# Fitting an antibody to an AIG2-like domain

How should an antibody cover a surface where proline and tryptophan rings lie beside charged side chains and exposed backbone? Burying nonpolar atoms is generally favorable, but every polar group stripped of water needs a new partner. That is the problem posed by this site on a gamma-glutamylcyclotransferase AIG2-like domain-containing protein from Cyanobacteriota.

Target sequence: MIRVFVYGTLQPGERFHRPYCGDRVQVQGPALAPGRLYHLPRLNYPAMTQEPGWVRGVILGFESPEAFVKLDQLEGCRRDRPSEENEYNRLEIEVFDSQSPARSLGRVWTYYMSRQRVHNYGGIWLPEGVWHEGQLPQF

Starting antibody Fv: VH: EVQLVQSGAEVKKPGASVKVSCKASGYTFTRNYMHWVRQAPGQGLEWIGGIEPGYGNTIYRRKFQGRVTMTADTSTSTVYMELSSLRSEDTAVYYCAREDLAYLDYWGQGTLVTVSS VL: DVQVTQSPSSLSASVGDRVTITCRSSQSIQESDNDNDLSWYLHKPGKAPQLLIYEASTRASGVPDRFSGSGSGTDFTLTISSLQPEDFATYYCMQLYNSVFTFGQGTKVEIK

Computed backbone of the complex, before any changes:
């Protein structure tokens, strides 16, 4: 089983969950991933960087690595070009329980955007680490 | 002008705790992570962890997990680092440092913590 | 965890010398977030560390032109083109990877 941490449009109930995850996806529950979350207002979707912090999201389970074909297409991630040409890059990370952050939930795949690309898109930092479409944080 | 002003030197016994403060001024306190870095005598710089001062979210280097607690008080623009169960190896100068986009641009003057039996 | 190794650990040099310090990471910054998230700091005893270089090669405000940074991925270099008396200090690189800052062990630059 392939496990993917999602924090944006692929979350259950969000715009791209059903089209890209299909009917056979297993929703395994909430998690914390190390990183920093931004909203990209011109693109209307989020990005996570590897900056210090916590991002709240969901672990999805897939039956086979073939799930990456659709997910990589959505995220603009291709292995046949330099990583800086990708919109997001897929990495394997350790994630943690959202209620007990010292407890590891193991290693999962996720999609990171470079800090430079977030800056170029005019990213708005979400200090709570939570994204839902149509809900911007109040500062 | 950004300033980070830390509390004064501390002398502690093994097993005690120490709480160091860092008061920030000259910028919007909640817009940046604040980090703590230490240097023991004859040793290099060591990152301890950081805090997002608006929501109080913290991240700690694994080595310090369970012994360090960082907090922030937005009404005074002050962060605190508390280190418990002190050992002689914790003798160091402790710095707070502001993060700007993955680097530490402003540093406090440092606080010497001495742990001696 | 990422390991960050500086080379050399120390060196002796004279005023006017060209000095090169390298920093090697066990993990590539380029592969993880496509930024050159490496910075260089100068540290003198009794003083706070001072930012010299960020994003691998950008000088911080007020840092003299004799300081330059280069590199990407796992290998980075700080160069001091002509060492001055005020440059005798310990130099540290710092990498950001997987939401963790890691310092190199430091390079002490001493007067010969």
């Amino acid at each position: 089983m392939i496990r993917v941490f999602v924090y944006g449009t692929l979350q259950p109930g969000e715009r791209f969950h059903r089209p890209y995850c299909g009917d056979r996806v297993q929703v395994q529950g909430p998690a914390l991933a190390p990183g920093r979350l931004y909203h990209l207002p011109r693109l209307n979707y989020p990005a996570m960087t590897q900056e210090p912090g916590w991002v709240r999201g969901v672990i999805l389970g897939f039956e086979s690595p073939e799930a990456f074909v659709k997910l990589d297409q959505l995220e603009g991630c291709r292995r046949d070009r330099p990583s800086e040409e990708n919109e997001y890059n897929r990495l394997e990370i350790e994630v943690f329980d959202s209620q007990s952050p010292a407890r590891s939930l193991g290693r999962v795949w996720t999609y990171y955007m470079s800090r430079q690309r977030v800056h170029n898109y005019g990213g708005i930092w979400l200090p709570e680490g939570v994204w839902h479409e149509g809900q911007l944080p109040q500062f | 002008e950004v300033q980070l002003v830390q509390s004064g030197a501390e002398v502690k016994k093994p097993g005690a705790s120490v709480k160091v403060s860092c008061k920030a001024s000259g910028y919007t306190f909640t817009r940046n992570y604040m980090h703590w870095v230490r240097q023991a005598p004859g040793q290099g710089l060591e990152w301890i962890g950081g805090i997002e001062p608006g929501y109080g979210n913290t991240i700690y280097r694994r080595k310090f997990q369970g012994r360090v607690t960082m907090t922030a008080d937005t009404s005074t623009s002050t962060v605190y680092m508390e280190l418990s169960s002190l050992r002689s190896e914790d003798t160091a100068v402790y710095y707070c440092a502001r993060e700007d986009l993955a680097y530490l641009d402003y540093w406090g003057q440092g606080t010497l913590v001495t742990v001696s039996s | 965890d990422v390991q960050v190794t500086q080379s050399p650990s120390s060196l002796s040099a004279s005023v006017g010398d060209r000095v090169t310090i390298t920093c090697r990471s066990s993990q590539s910054i380029q592969e993880s977030d496509n930024d050159n998230d490496l910075s260089w700091y100068l540290h003198k005893p009794g003083k706070a560390p001072q930012l010299l270089i960020y994003e691998a090669s950008t000088r911080a405000s007020g840092v003299p032109d004799r300081f330059s940074g280069s590199g990407s991925g796992t290998d980075f270099t700080l160069t001091i083109s002509s060492l001055q008396p005020e440059d005798f200090a310990t130099y540290y690189c710092m990498q950001l990877y997987n939401s963790v800052f890691t310092f190199g062990q430091g390079t002490k630059v001493e007067i010969k």

Nothing here is measured in a lab: the structures are predicted, and each effect is judged from the computed interface. Antibody residues are labelled heavy or light and numbered sequentially along each chain. Each trial modifies the reference, meaning the best design so far, and is compared with it.

## Trial 1: heavy R31D

The predicted binding verdict on heavy R31D is an improvement. This CDR-H1 position only grazes target W125, as either arginine or aspartate, so direct contacts do not explain the gain. Reversing the charge may suit a site that includes target R36 and R115. The substitution is carried forward.

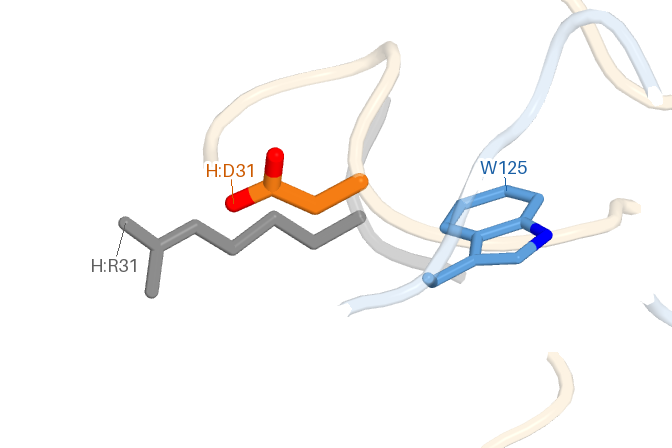
Heavy R31D beside target W125, with the old side chain in gray, the new one in orange and the target in blue. Throughout, dashed lines are the polar contacts of just the one model drawn; the text goes by what most predictions agree on, which may be fewer bonds.

## Trial 2: heavy E52D

For the heavy E52D variant, we'd expect weaker binding than the reference's. In CDR-H2, the glutamate lies against target loop residues W125 and P127. Aspartate keeps the charge but is one methylene shorter and reaches only the tryptophan, which suggests that length matters here. Elsewhere, heavy I59 loses contact with target P52, while light N98 gains a backbone hydrogen bond to target Q50. The glutamate stays.

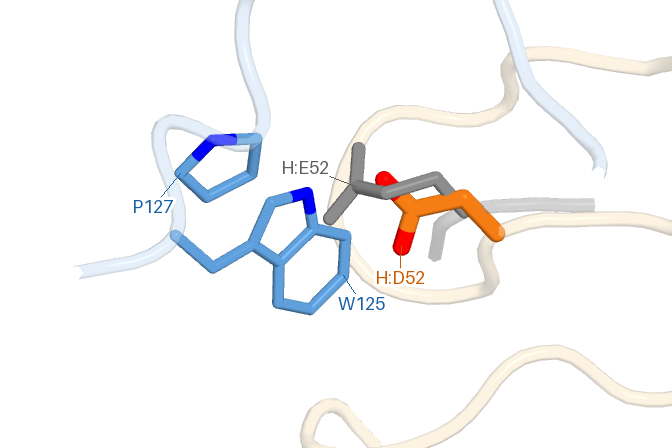
Heavy E52D with target W125 and P127.

## Trial 3: heavy T58F

Heavy T58F seems to hurt predicted binding badly. The CDR-H2 threonine makes a backbone hydrogen bond to W54, on a target strand. With phenylalanine, the model cannot place the antibody reliably. Phenylalanine offers the same backbone atoms, so its bulky ring may be disturbing the local structure that presents them. The reference is unchanged.

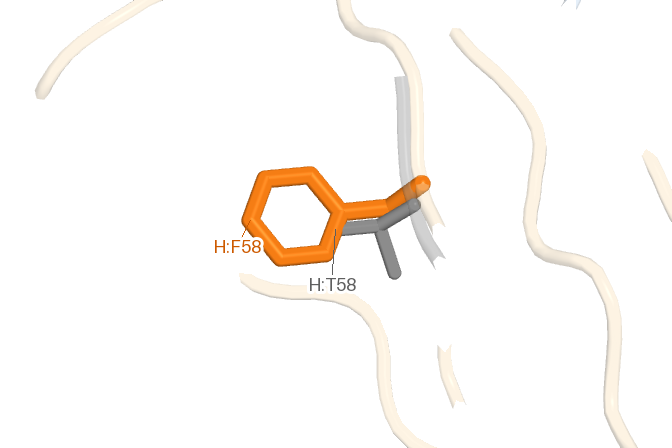
Heavy T58F, with no target residue near enough to be drawn.

## Trial 4: heavy D31R + heavy N32Y

Given heavy D31R + heavy N32Y, the model expects greatly diminished binding. Both original CDR-H1 residues merely brush target W125, and the variant yields no dependable complex, so contacts say little about the cause. Restoring arginine undoes the change from trial 1, and tyrosine adds bulk next door, but their shares of the loss cannot be separated. Neither is kept.

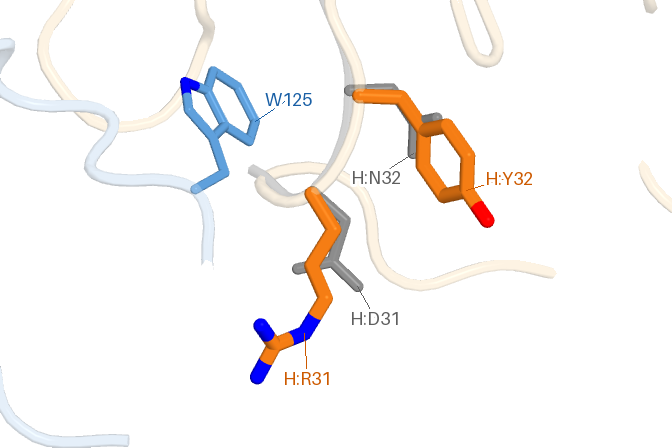
Heavy D31R + heavy N32Y with target W125.

## Trial 5: light N98L

For light N98L, the computed verdict is improved binding. The CDR-L3 asparagine hardly reaches target Q50 and I93. Leucine rests against both, adds target Y112 and makes a backbone hydrogen bond to target Q50. A nonpolar side chain plausibly suits the isoleucine and tyrosine on these target strands better than an amide does.

Other contacts shift too: heavy E99 now meets target P52, for example, while heavy I59 leaves it. Light L98 joins heavy D31 in the reference.

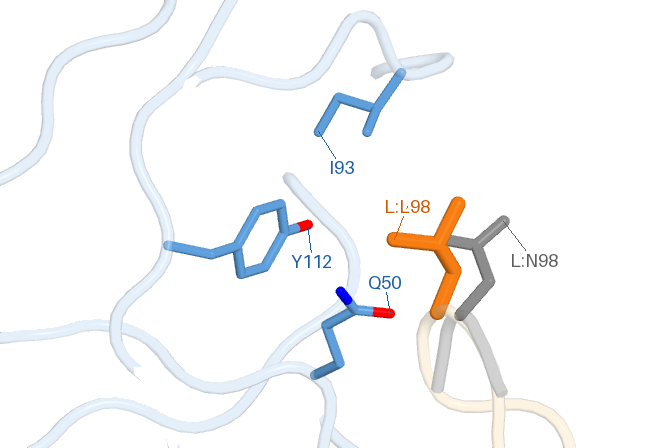
Light N98L with target Q50, I93 and Y112.

## Trial 6: light D35I + light E55L

We'd expect light D35I + light E55L to bind far more weakly than the reference. Light D35, in CDR-L1, lies against target S114 and R115 and hydrogen-bonds to the backbone of target helix residues R115 and Q116. Light E55, in CDR-L2, forms a salt bridge with that arginine.

Neither replacement holds a lasting contact with the target. Heavy L101 also leaves target R115, and light L98 loses its hydrogen bond to target Q50. The likely lesson is that hydrocarbon cannot stand in for carboxylates around this helix, although neither substitution is tested alone. Both acids stay.

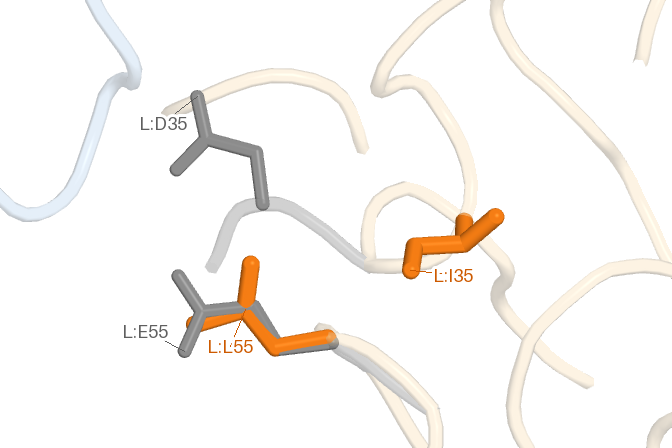
Light D35I + light E55L, with the old binder overlaid on the new pose and no target residue close enough to draw.

## Trial 7: heavy D31I + light L96S

Heavy D31I + light L96S appears to do severe harm to modelled binding. Heavy D31 only skims target W125, whereas light L96 in CDR-L3 covers target E51 and P52. The variant's placement is uncertain. Serine probably leaves the proline less well covered, but the loss of the heavy-chain aspartate may also count. The pair is dropped.

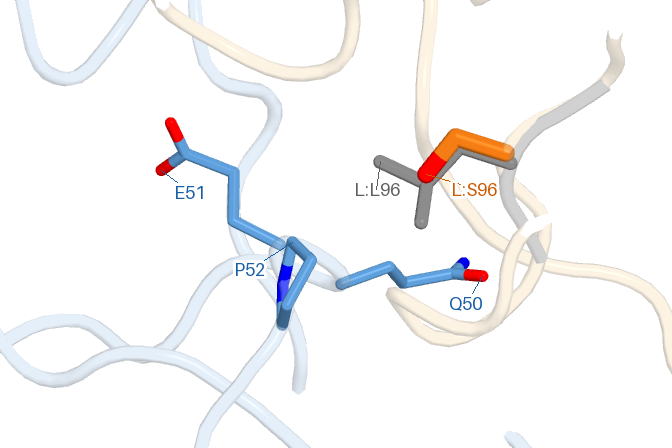
Light L96S, overlaid on the earlier design's pose, with target Q50, E51 and P52.

## Trial 8: heavy Y33E

With heavy Y33E, the model expects sharply diminished binding. This CDR-H1 tyrosine spans target R36, P52 and W125, which come from separate stretches of the chain. With glutamate, no convincing arrangement emerges. An acid could in principle pair with the arginine, but it lacks the broad aromatic face that this patch seems to need. The tyrosine is retained.

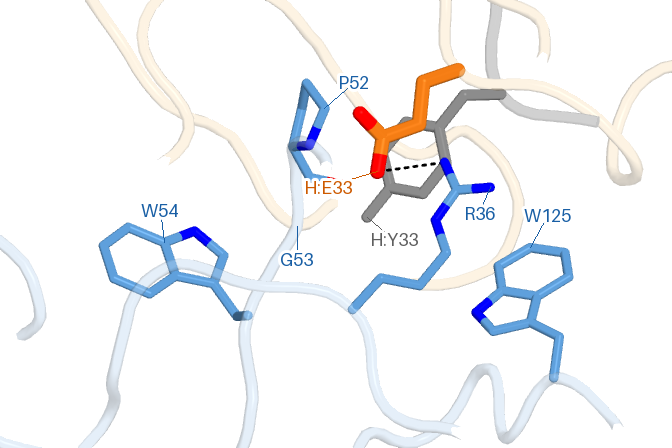
Heavy Y33E with target R36, P52, G53, W54 and W125.

## Trial 9: heavy E52W + light D37Q

The verdict on heavy E52W + light D37Q is much worse predicted binding. In the reference, heavy E52 touches target W125 and P127, and light D37 in CDR-L1 forms a salt bridge with target R115. The variant cannot be positioned with confidence. Tryptophan may be too large, neutral glutamine gives up the charge pairing, and either could be responsible. The reference stands.

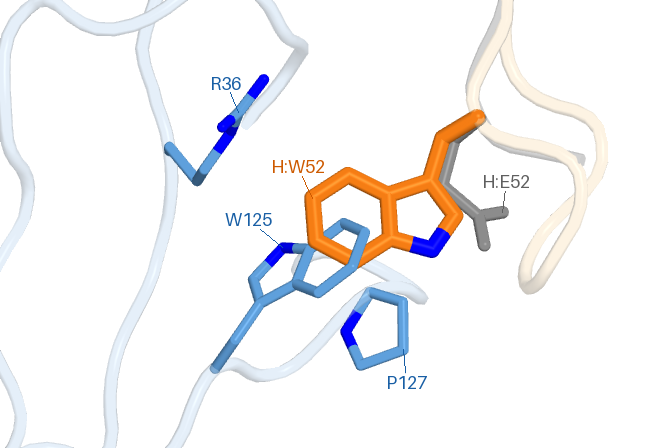
Heavy E52W, placed on the earlier design's pose, with target R36, W125 and P127.

## Trial 10: heavy Y55F

For heavy Y55F, we'd expect binding on par with the reference's. Either ring at this CDR-H2 position rests on target P127 and E128, suggesting that the hydroxyl adds little. With no clear gain, tyrosine remains.

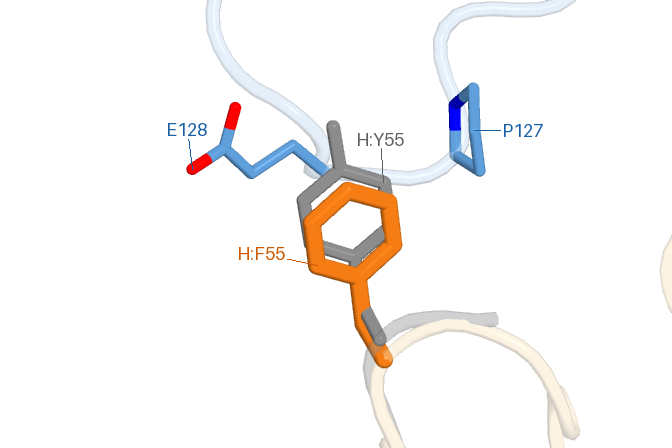
Heavy Y55F with target P127 and E128.

## Trial 11: light L96V + light S99F

Light L96V + light S99F seems very damaging to predicted binding. Light L96 covers target E51 and P52. Light S99 nestles against target P34 and P52, hydrogen-bonds to the backbone of target G35, E51 and G53, and pairs backbone to backbone with target Q50.

No trustworthy complex is predicted for the variant. Phenylalanine probably overfills the serine's small niche, though the shorter valine may lose packing as well. Neither is carried forward.

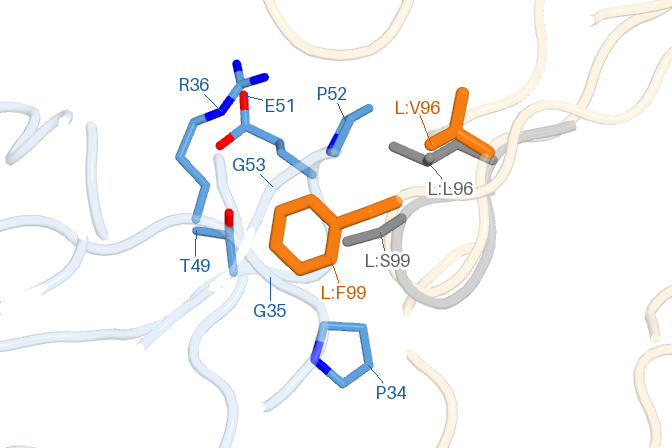
Light L96V + light S99F, overlaid on the earlier design's pose, with target residues including P34, G35, E51, P52 and G53.

## Trial 12: heavy E99K

Given heavy E99K, the model expects far poorer binding. The CDR-H3 glutamate forms a salt bridge with target R36 and touches target P52, but also sits near the like-charged target E51. Lysine might look like a way to relieve that repulsion, yet it leaves the antibody without a reliable placement. Pairing with the arginine apparently matters more than avoiding the nearby acid. Glutamate is kept.

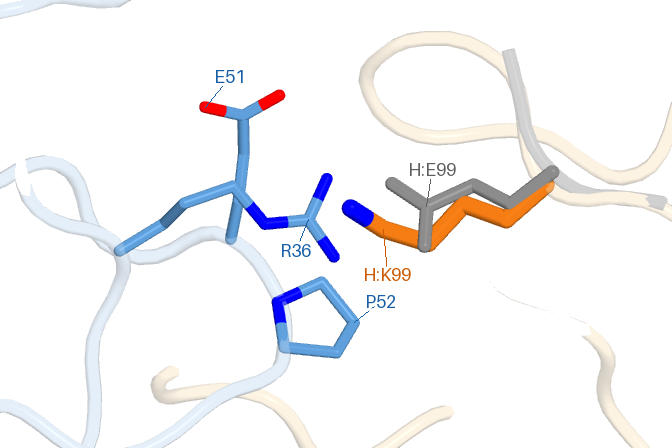
Heavy E99K, set on the earlier design's pose, with target R36, E51 and P52.

## Trial 13: heavy T58A + light S99A

The computed verdict for heavy T58A + light S99A is better binding. Heavy A58 preserves the backbone hydrogen bond to target W54. Light A99 gives up serine's bonds to target G35, E51 and G53, but still fits against target P34 and P52 and keeps its backbone pairing with target Q50.

Elsewhere, heavy Y33 and heavy I59 gain contact with target G53, and light S32 gains a backbone hydrogen bond to target S83. Heavy N57 loses its bond to target P127, and heavy E99 leaves target P52.

Smaller side chains may let the surfaces settle together, and a buried hydroxyl does not always repay the cost of leaving water. Neither alanine can be credited alone, and both enter the reference.

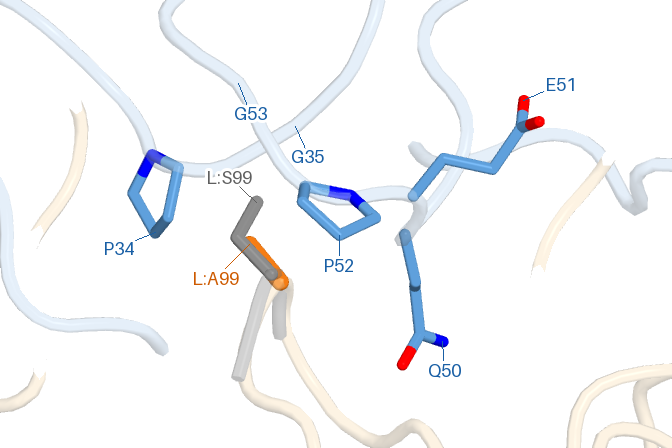
Light S99A with target P34, G35, Q50, E51, P52 and G53.

## Trial 14: light N34G

We'd expect the light N34G variant to bind about as well as the reference. The CDR-L1 asparagine has no persistent partner on the target. Glycine makes a backbone hydrogen bond to target S83, as does light Q30, while light S32 loses its own. Light S32 and light D33 also gain bonds to target Q50. Extra hydrogen bonds thus bring no clear benefit, perhaps because a more flexible loop costs more to order. Asparagine stays.

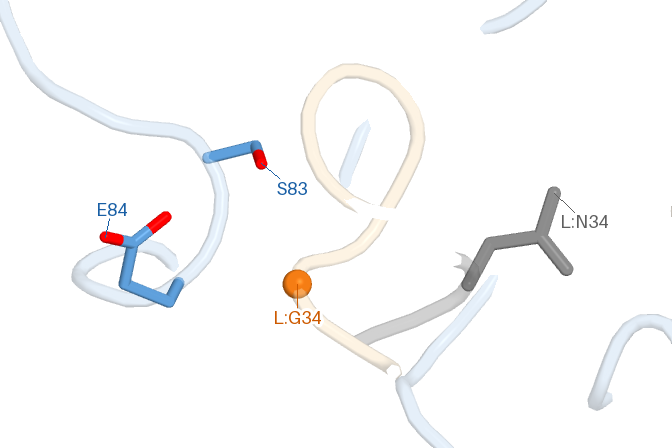
Light N34G, with the old binder overlaid on the new pose, beside target S83 and E84.

## Trial 15: light Y97R

Light Y97R seems not to matter for predicted binding. Tyrosine and arginine alike only graze target Q50, and elsewhere light D33 slips away from target S114. Such slight involvement may explain why this CDR-L3 position tolerates very different chemistry. The substitution is not adopted.

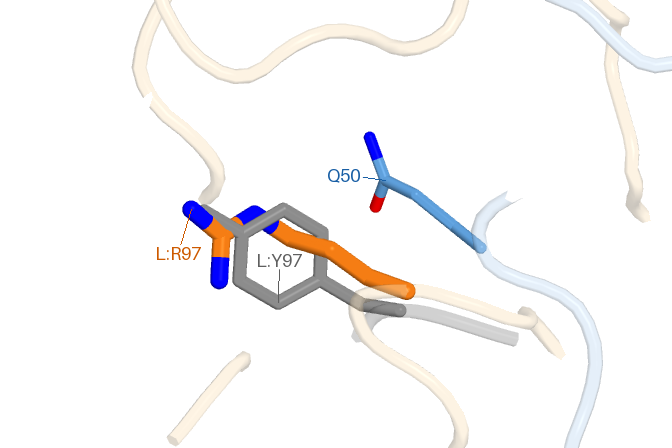
Light Y97R with target Q50.

## Trial 16: light A99L

With light A99L, the model expects greatly reduced binding. Alanine fits against target P34 and P52 while its backbone pairs with target Q50, whereas leucine gives no well-defined complex. Since both are nonpolar, size is the likely obstacle, in keeping with the phenylalanine variant in trial 11. Alanine remains.

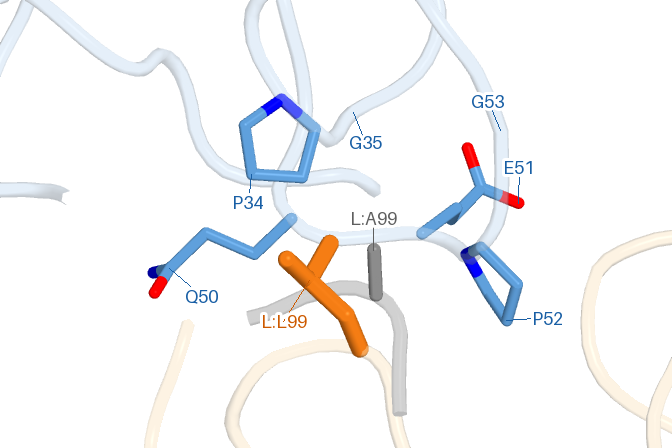
Light A99L with target P34, G35, Q50, E51, P52 and G53.

## Trial 17: light Q30L

The verdict on light Q30L is that predicted binding holds steady. The CDR-L1 glutamine lies against target L91, while leucine just brushes target S83. Light S32 trades its hydrogen bond with target S83 for one with target Q50, and heavy L101 gains a backbone bond to target R115. These changes may offset one another, and the reference is retained.

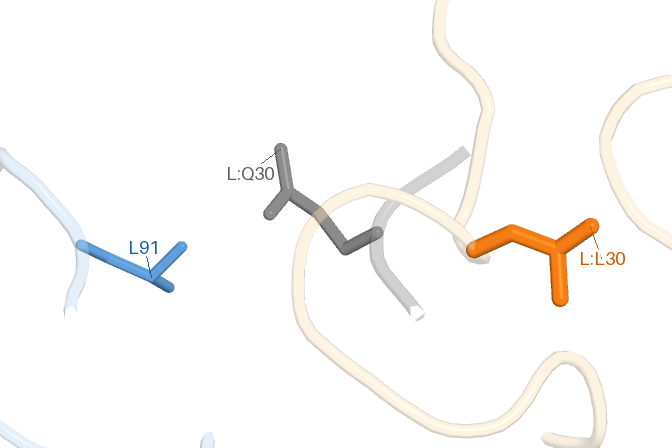
Light Q30L with target L91.

## The resulting design

The best design is the one from trial 13, carrying heavy R31D + heavy T58A + light N98L + light S99A. Its predicted binding is far better than the start's, and its interface is modelled with confidence. That interface extends into the framework, where heavy R62 forms a salt bridge with target E94 and heavy Q65 touches target A102.

Final sequence: VH: EVQLVQSGAEVKKPGASVKVSCKASGYTFTDNYMHWVRQAPGQGLEWIGGIEPGYGNAIYRRKFQGRVTMTADTSTSTVYMELSSLRSEDTAVYYCAREDLAYLDYWGQGTLVTVSS VL: DVQVTQSPSSLSASVGDRVTITCRSSQSIQESDNDNDLSWYLHKPGKAPQLLIYEASTRASGVPDRFSGSGSGTDFTLTISSLQPEDFATYYCMQLYLAVFTFGQGTKVEIK

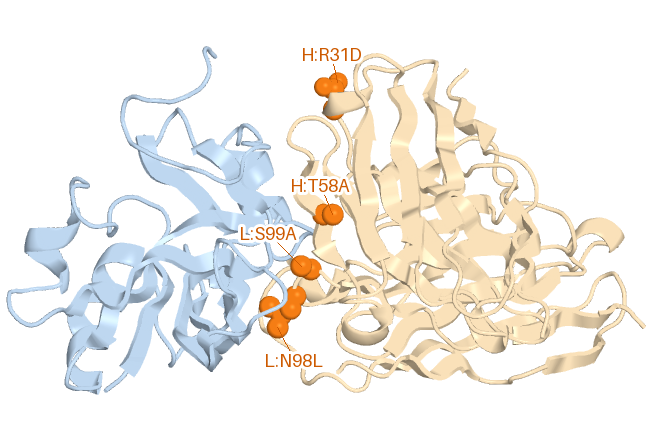
The final complex, with the target in pale blue, the antibody in pale orange and side chains that differ from the start as orange spheres.

## What this target wants from a binder

The predictions favor close packing around target P52, supplied by an aromatic ring at heavy 33 together with heavy H35, heavy I59, light L96 and light F101. They favor nonpolar leucine at light 98 against target I93 and Y112. Near target P127, they prefer glutamate's reach to aspartate's at heavy 52, and accept either tyrosine or phenylalanine at heavy 55.

They also favor acids facing the target's arginines: heavy E99 for target R36, and light D35, D37 and E55 around target R115, though those light-chain acids are tested only in paired substitutions. Aspartate is preferred to arginine at heavy 31.

At heavy 58 and light 99, where the antibody's backbone bonds to the target, small side chains fare best. The changes to avoid are bulk at those positions, an acid in place of the heavy 33 ring, and removal or reversal of the charges that meet the arginines. Light 30, 34 and 97 appear more forgiving, with little predicted effect from the substitutions tried.